The target was a PilZ domain-containing protein: MGHASKFVIRTYHRIPVRCALYYMGGEFLGKGTVMNLSRNGFRVLGDHQVVPGMQLVVRLSLPDKDEPVEIQRVVVRWVRGLLFGAKVVTMSPEGEDRIGNFLSSRLRAYCAST

The starting binder was a nanobody (VHH), numbered sequentially along the chain: ELQLVESGGGLVQAGGSLTVSCAASGDISSFLIMGWSRQAPGKERELVAEIYRDGNAIYADTVKGRFTISRDNAKNTLYLQMNSLKPEDTAMYYCAAIVVEGGRLVKHWGQGTQVTVSG

A model of the two together, with the target as the first chain:
């Protein structure tokens, strides 16, 4: 359960974004746009077909710095044409921090406007 | 076993230009990503530039507009053209490639070539 009073921004809500990414599985290199993002998953409109259960390596572009975030393993959860949803399986602590900071910034902006 | 061998490093004056090269022992047209990273004394290795198999290139902000990554698939060689060099560009420059081996993504590194910018 953890410390509820300290976990203000532990959200799994998908935040709308437009971030570029590359995804790689086996012998293909796919390119796409992340349409929404959470700490543990994202939706992609890509240029290469995937299938549910497929495992991918992802290079995600975020605006905080030039180096892409590497997500060492995601699993494809569902596919709708070239649109697919993926769940994060393995990511470095640095990647978790970069994504977390990005999402927290977006959530603070949202809360301030409502 | 894939081998990556960098060359072309050296001493150059600030404001000058230098090209470093990376010769691969395999067919680079099949590699998913090739790129350059650098490590200055006392600092962590950082990405400089990378080029994807589709030809798209990504650059670190610190080098964008000054450096150009390219490859010659016929010669199995990756290049980094460095213009307007600054003392802070002084580092060991490493070639890297991400390839498929046995159905898995594997990253290979070269041994590096030293670039020293005096100014």
């Amino acid at each position: 359960m953890g410390h509820a009073s300290k976990f203000v921004i532990r959200t799994y809500h998908r935040i709308p974004v437009r971030c570029a990414l590359y995804y790689m599985g086996g012998e293909f290199l796919g390119k796409g746009t992340v349409m929404n993002l959470s700490r543990n998953g994202f939706r992609v409109l890509g240029d290469h077909q995937v299938v549910p259960g497929m495992q991918l390596v992802v290079r995600l572009s975020l605006p905080d710095k030039d180096e892409p975030v590497e997500i060492q393993r995601v699993v494809v959860r569902w596919v709708r044409g070239l649109l697919f949803g993926a769940k994060v399986v393995t990511m470095s602590p640095e990647g978790e921090d970069r994504i977390g900071n990005f999402l927290s910034s977006r959530l603070r902006a949202y809360c301030a406007s409502t | 076993e894939l081998q990556l061998v960098e060359s072309g490093g050296g001493l150059v004056q600030a404001g000058g230009s230098l090209t470093v090269s990376c010769a691969a022992s395999g067919d680079i047209s099949s590699f998913l990503i090739m790129g350059w990273s650098r490590q200055a004394p006392g600092k962590e290795r950082e990405l400089v530039a990378e080029i994807y198999r589709d030809g798209n290139a990504i650059y670190a902000d610190t080098v964008k507009g000054r450096f150009t990554i390219s490859r010659d698939n016929a010669k199995n060689t990756l290049y980094l053209q460095m213009n307007s060099l600054k003392p802070e560009d002084t580092a060991m420059y490493y070639c890297a490639a991400i390839v498929v081996e046995g159905g898995r993504l594997v990253k290979h590194w070269g041994q590096g070539t030293q670039v020293t910018v005096s100014g």

All structures and outcomes here came from prediction, and no affinity was measured.

The first mutant carried I58F in CDR2, where the binder's Ile58 only grazed target Asp66. The calculation was indifferent to it, and the starting design remained the running best. Phe58 rested against target Tyr22 and Pro68, but this extra packing was apparently not enough by itself.

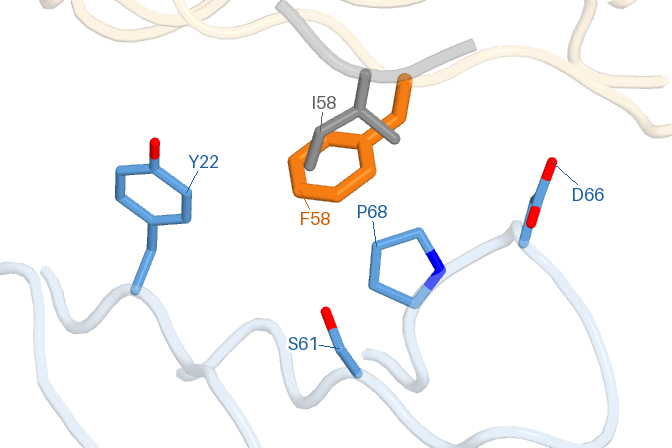
I58F, with the old side chain in gray, the new one in orange, and target Tyr22, Ser61, Asp66 and Pro68 in blue. Each close-up shows one of several predicted models, with close polar atoms joined by dashes; the discussion ignores those that don't recur across predictions.

E50L and R53L were paired in CDR2. Glu50 had formed a salt bridge with target Arg59, and Arg53 a hydrogen bond to the backbone of target Glu27. The calculation strongly disfavored the pair and gave no reliable binding pose. Leucine can make neither polar interaction, which probably mattered, though the two losses were not separated.

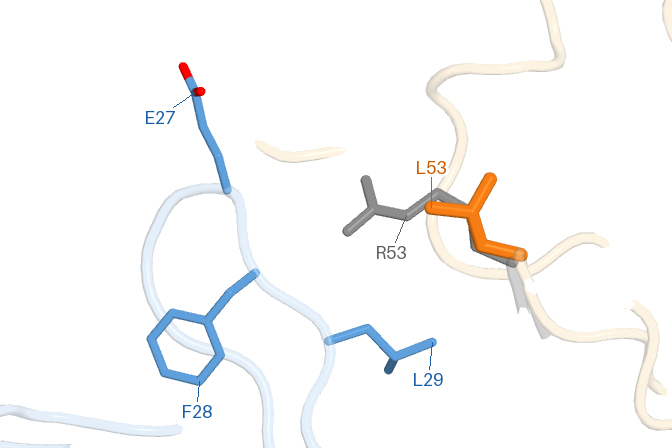
R53L laid onto the earlier design's pose, beside target Glu27, Phe28 and Leu29.

The next mutant combined I58F with E101R in CDR3. Ile58 had brushed target Asp66, while Glu101 had no consistent partner. This combination was favored and became the running best. Phe58 packed against target Tyr22, Asp66 and Pro68, and Arg101 made no lasting contact. Binder Asp61 and Lys107 also no longer sat near like charges, target Asp66 and Arg59 respectively. Since I58F alone had been neutral, E101R seemed to make the difference, alone or with Phe58, perhaps through electrostatics.

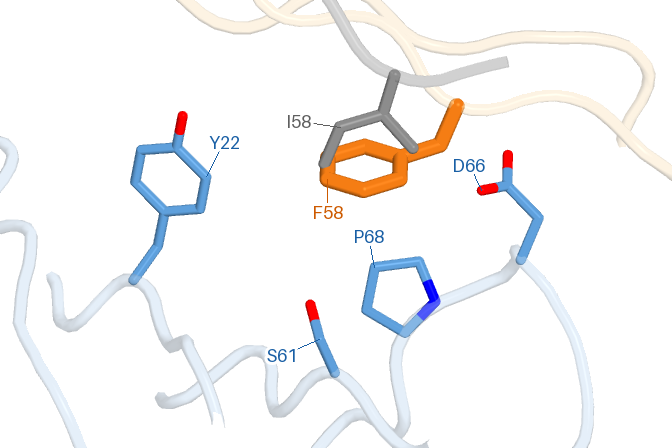
I58F with target Tyr22, Ser61, Asp66 and Pro68.

R104V replaced a CDR3 arginine that lightly touched target Val57. It was neither favored nor disfavored, and was not kept. Val104 only skimmed target Val57 and Gln72, suggesting a peripheral position. Elsewhere, binder Asp61 again lay near target Asp66, and Phe58 lost its packing on that residue.

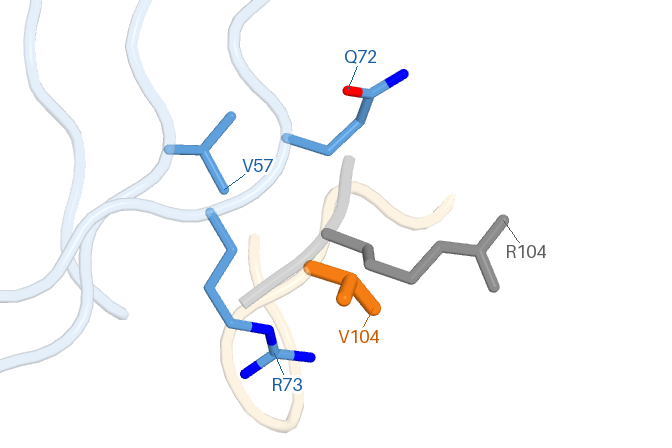
R104V near target Val57, Gln72 and Arg73.

R104L put leucine in place of the same arginine at the edge of target Val57. The calculation showed no preference, so Arg104 stayed. Leu104 scarcely reached target Arg73, and probably found too little surface to bury.

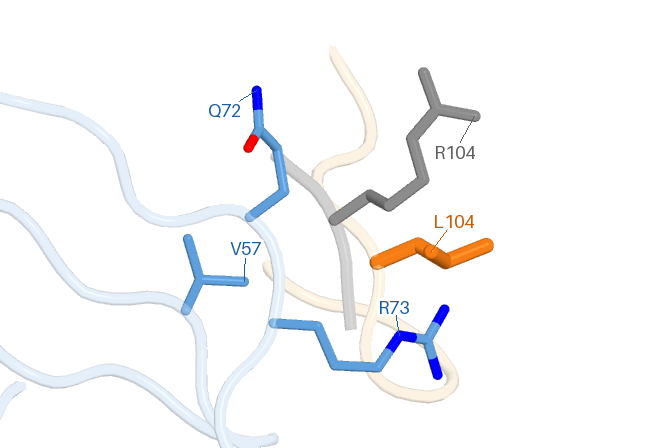
R104L near target Val57, Gln72 and Arg73.

F31I in CDR1 came with F58K. Phe31 had no regular target contact, whereas Phe58 lay against target Tyr22, Asp66 and Pro68. The mutant was heavily disfavored and could not be placed with confidence. Lysine may have been a poor substitute for a ring against tyrosine and proline, although F31I could also have disturbed CDR1.

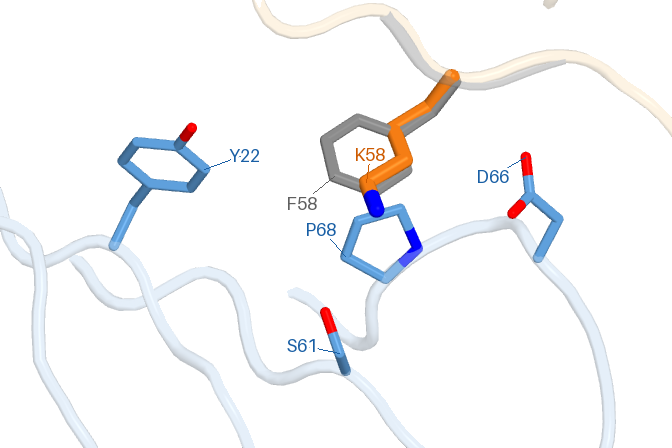
F58K overlaid on the earlier pose, with target Tyr22, Asp66 and Pro68.

Y52F and V100S altered CDR2 and CDR3. Tyr52 had packed against target Tyr22, Leu29 and Arg59 and hydrogen-bonded to that arginine, while Val100 sat on target Met24. The calculation disfavored them by a wide margin, leaving the pose uncertain. Removing the tyrosine hydroxyl, or setting a polar serine beside methionine, could each have contributed.

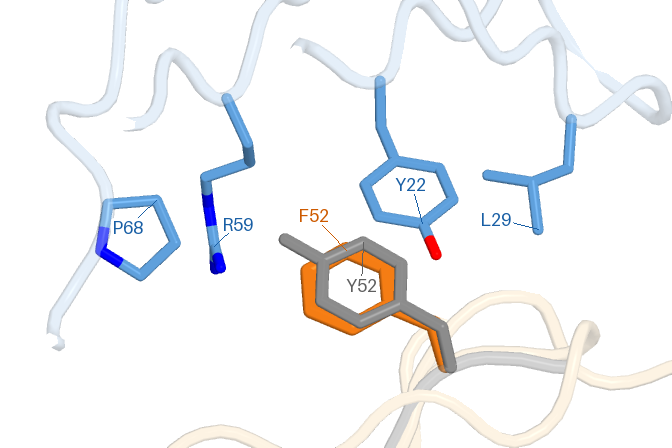
Y52F overlaid on the earlier pose, with target Tyr22, Leu29, Arg59 and Pro68.

Y52W and R53A changed the same tyrosine and its neighbor Arg53, which in the running best leaned on target Leu29. This mutant was strongly disfavored. No dependable pose emerged, but tryptophan may have been too bulky and lacked the hydroxyl, while alanine gave up the arginine's reach.

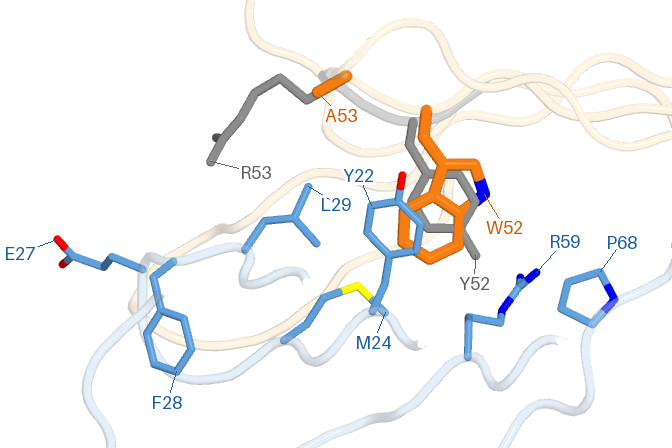
Y52W and R53A among target residues including Tyr22, Glu27, Leu29 and Arg59.

R104N and L105F were made together in CDR3, where Arg104 grazed target Val57 and Leu105 packed against it. The calculation sharply disfavored the result and settled on no clear pose. Because position 104 had tolerated other residues, the larger ring at 105 was the likelier cause, though it was not tested alone.

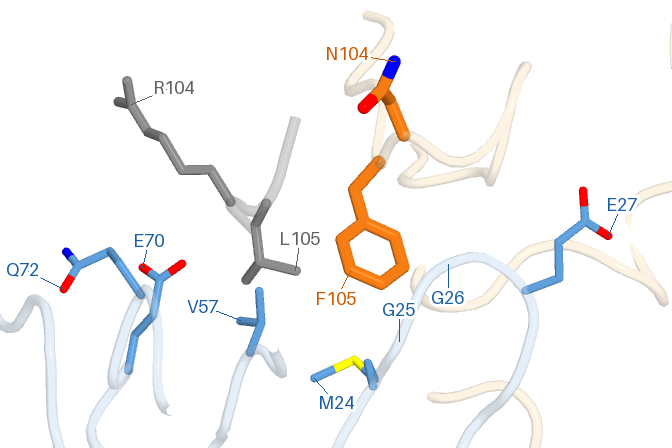
R104N and L105F laid onto the earlier pose, near target Met24, Val57, Glu70 and Gln72.

F58Q was combined with G103Y in CDR3. Phe58 had covered target Tyr22, Asp66 and Pro68, and Gly103 lay just within reach of target Val57, Gln72 and Arg73. The pair was strongly disfavored, with no trustworthy model of the complex. Lost aromatic packing at 58 and crowding at 103 were both plausible reasons.

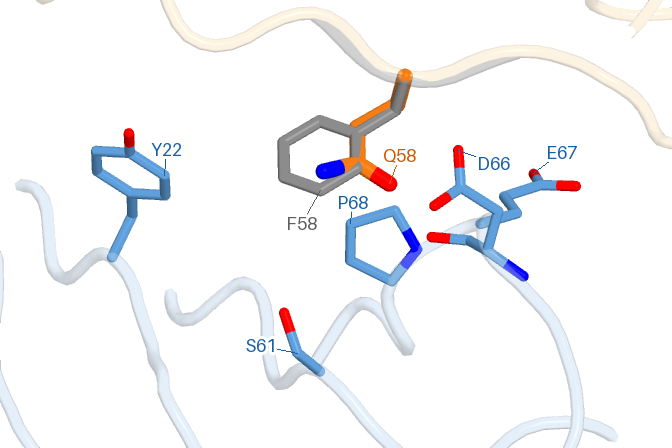
F58Q laid onto the earlier pose, with target Tyr22, Asp66, Glu67 and Pro68.

V100I and L105I changed the CDR3 residues resting on target Met24 and Val57, respectively. The calculation disfavored this mutant. Ile100 lay against target Gly26 and Glu27 instead, and Ile105 against Met24. The shift away from Val57 suggested that side-chain shape mattered here as well as hydrophobicity.

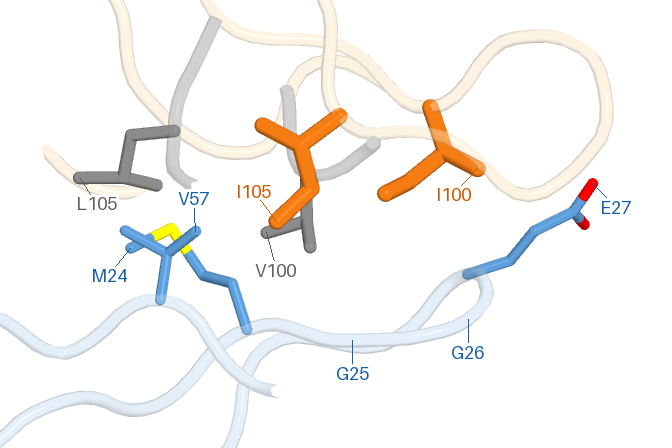
V100I and L105I, with the old binder laid onto the new pose, near target Met24, Gly26, Glu27 and Val57.

V99R replaced a CDR3 valine that had no persistent contact with the target. It was strongly favored by the calculation and joined the running best. Arg99 had no steady partner either, but binder Leu32 gained packing on target Phe28, and Val100 on target Gly25. The effect may have been indirect, through loop shape or charge, as the arginine's own contacts did not explain it.

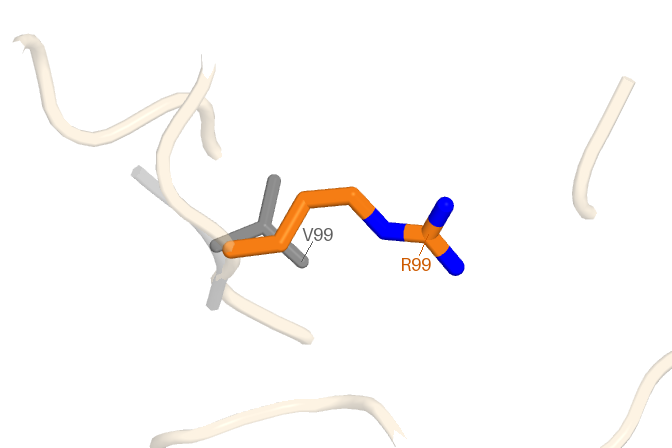
V99R, with no target residue close enough to be drawn.

L105Y exchanged the leucine on target Val57 for tyrosine. The mutation was disfavored, even though Tyr105 kept that contact, packed against target Glu70 and hydrogen-bonded to target Arg59 and Glu70. The contacts did not account for this, although the cost of fitting a larger, more polar ring may have outweighed the new bonds.

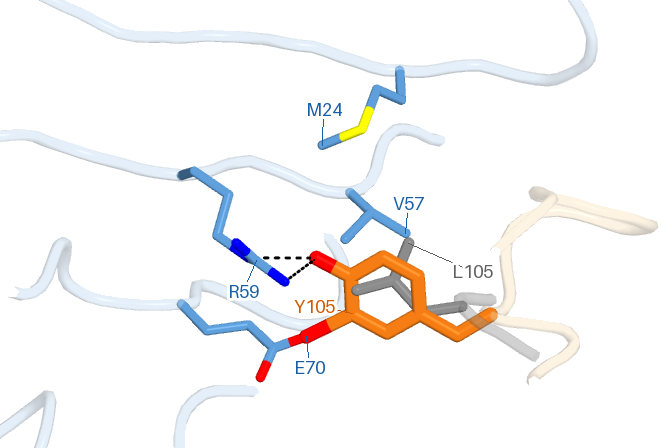
L105Y with target Met24, Val57, Arg59 and Glu70.

R53L and N56E changed CDR2 residues that hydrogen-bonded to the target, Arg53 to the Glu27 backbone and Asn56 to Tyr22. The calculation heavily disfavored them. Both bonds were gone, with Leu53 just brushing target Leu29 and Glu56 merely resting on Tyr22. Binder Leu47, Tyr59 and Val100 also lost contacts with target Glu67, Asp66 and Gly25, respectively, and binder Asp61 came near the like charge of Asp66. The original hydrogen bonds may therefore have helped seat the whole binder.

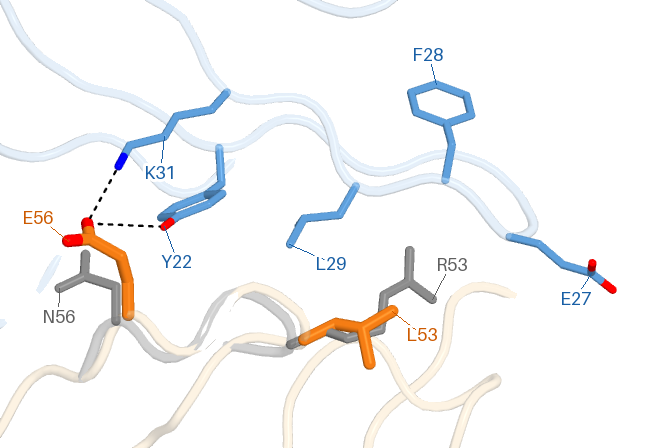
R53L and N56E with target Tyr22, Glu27, Leu29 and Lys31.

G103N added a side chain where the binder's glycine skirted target Gln55, Val57, Gln72 and Arg73. The ranking was essentially unchanged, and glycine was retained. Asn103 packed against Gln55, while binder Val100 left target Gly25 and binder Arg104 no longer lay near target Arg73. Small gains and losses may have cancelled.

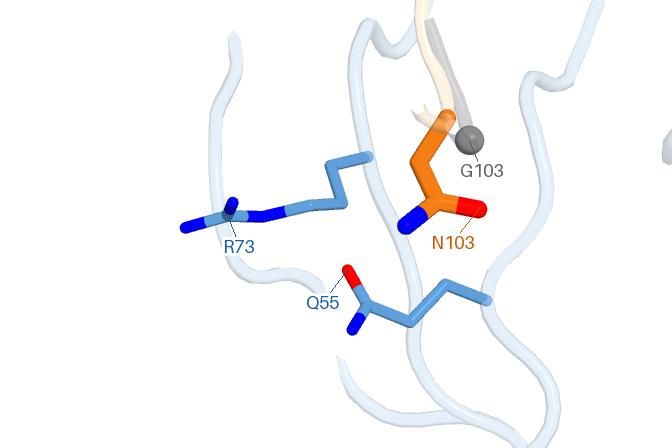
G103N beside target Gln55 and Arg73.

Y59R in CDR2 was paired with K107R in CDR3. Binder Tyr59 had made a backbone hydrogen bond to target Asp66, and Lys107 had no stable contact. The calculation favored the mutant, making it the running best. The binder's new Arg59 lightly touched target Asp66 and Glu67, Arg107 sat near the like charge of the target's own Arg59, and binder Leu32 lost target Phe28. Attraction to the acidic loop was a possible reason, but neither mutation was tested alone.

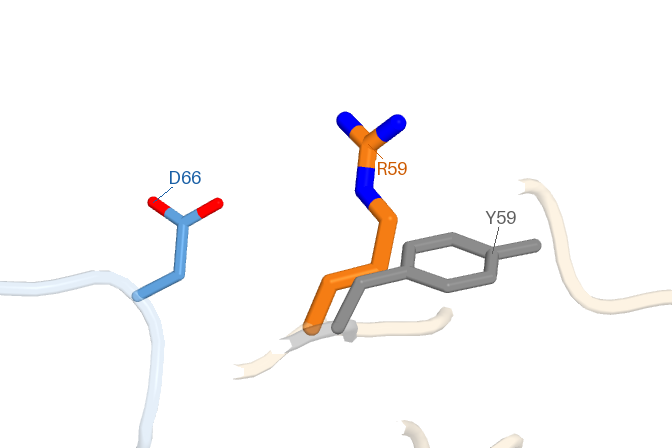
Y59R beside target Asp66.

F58L replaced the ring that now lay across target Asp66, Glu67 and Pro68. This was disfavored by the calculation. Leu58 reached only Pro68, binder Tyr52 lost its packing on target Arg59, and binder Asp61 approached target Asp66. The smaller side chain probably covered too little of the loop.

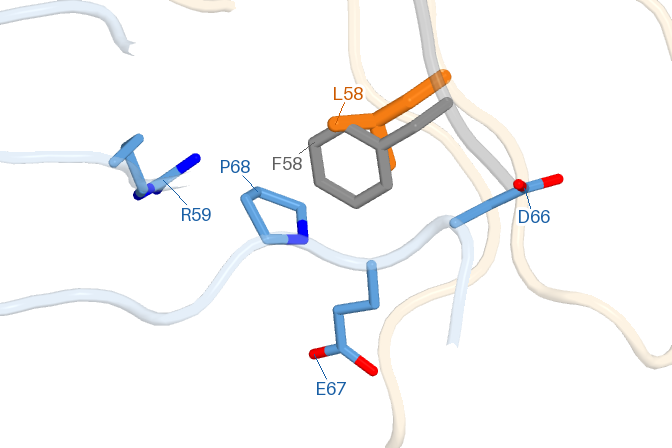
F58L with target Arg59, Asp66, Glu67 and Pro68.

Y52E changed the tyrosine that lay against target Tyr22, Leu29 and Arg59 and hydrogen-bonded to the last of these. The calculation strongly disfavored it and offered no reliable pose. Glutamate could in principle pair with arginine, but that apparently did not make up for losing the ring.

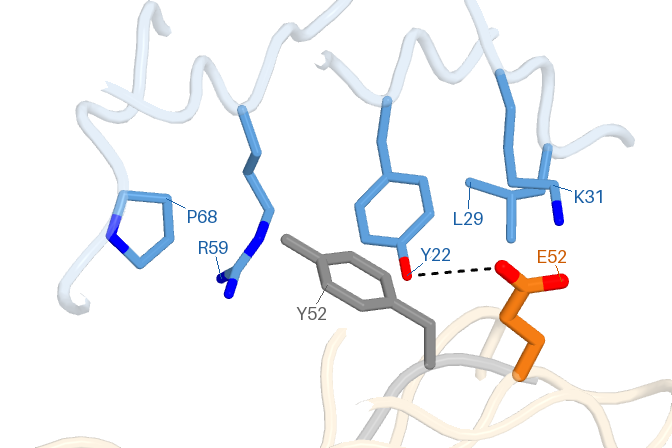
Y52E with target Tyr22, Leu29, Lys31, Arg59 and Pro68.

Y52N put a small, neutral amide in place of that tyrosine, among the same target residues. It too was heavily disfavored, and its placement was uncertain. As with glutamate, the ability to hydrogen-bond seemed insufficient without tyrosine's length and flat packing surface.

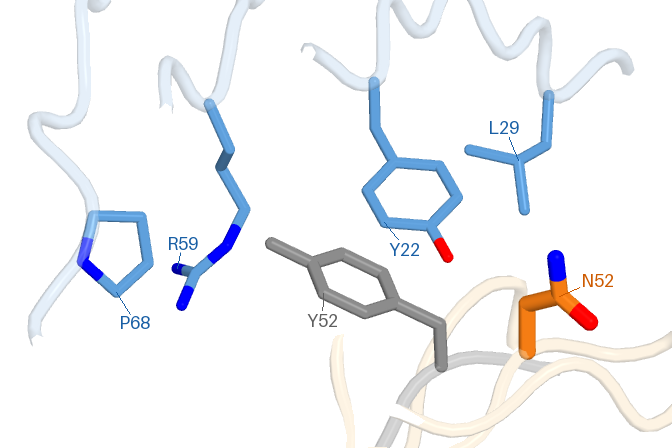
Y52N with target Tyr22, Leu29, Arg59 and Pro68.

The best design overall carried I58F, Y59R, V99R, E101R and K107R. The calculation strongly favored it over the start and modelled its interface with confidence.

Its sequence was: ELQLVESGGGLVQAGGSLTVSCAASGDISSFLIMGWSRQAPGKERELVAEIYRDGNAFRADTVKGRFTISRDNAKNTLYLQMNSLKPEDTAMYYCAAIRVRGGRLVRHWGQGTQVTVSG

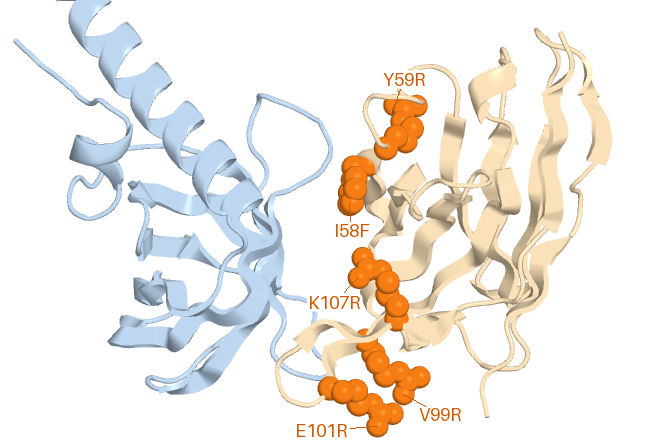
The final complex, with the target in pale blue, the binder in pale orange and the side chains that differ from the start as orange spheres.

Against this target, the predictions favored a CDR2 that combined aromatic packing with specific polar bonds. Binder Tyr52 supplied a ring against target Tyr22 and Leu29 and a hydrogen bond to target Arg59, while Phe58 covered the target loop from Asp66 to Pro68. Around them, the favored binders kept acidic Glu50 opposite target Arg59, Arg53 at the target's Glu27 backbone, and Asp54 and Asn56 hydrogen-bonded to target Tyr22. Much of the evidence for these polar positions came from paired mutations, and Asp54 was never varied.

The predictions also favored medium-sized aliphatic side chains on the target's hydrophobic strand surface, with binder Leu32, Ile33 and Val100 on Met24, and Leu105 on Val57 and Glu70. Arginines at binder positions 99 and 101, and at 59 and 107 as a pair, were favored despite little direct contact, whereas single mutations at 103 and 104 made little difference. By the calculation, the changes to avoid were replacing Tyr52, removing the ring at 58, adding a ring at 105, and stripping CDR2 of its salt bridge and hydrogen bonds.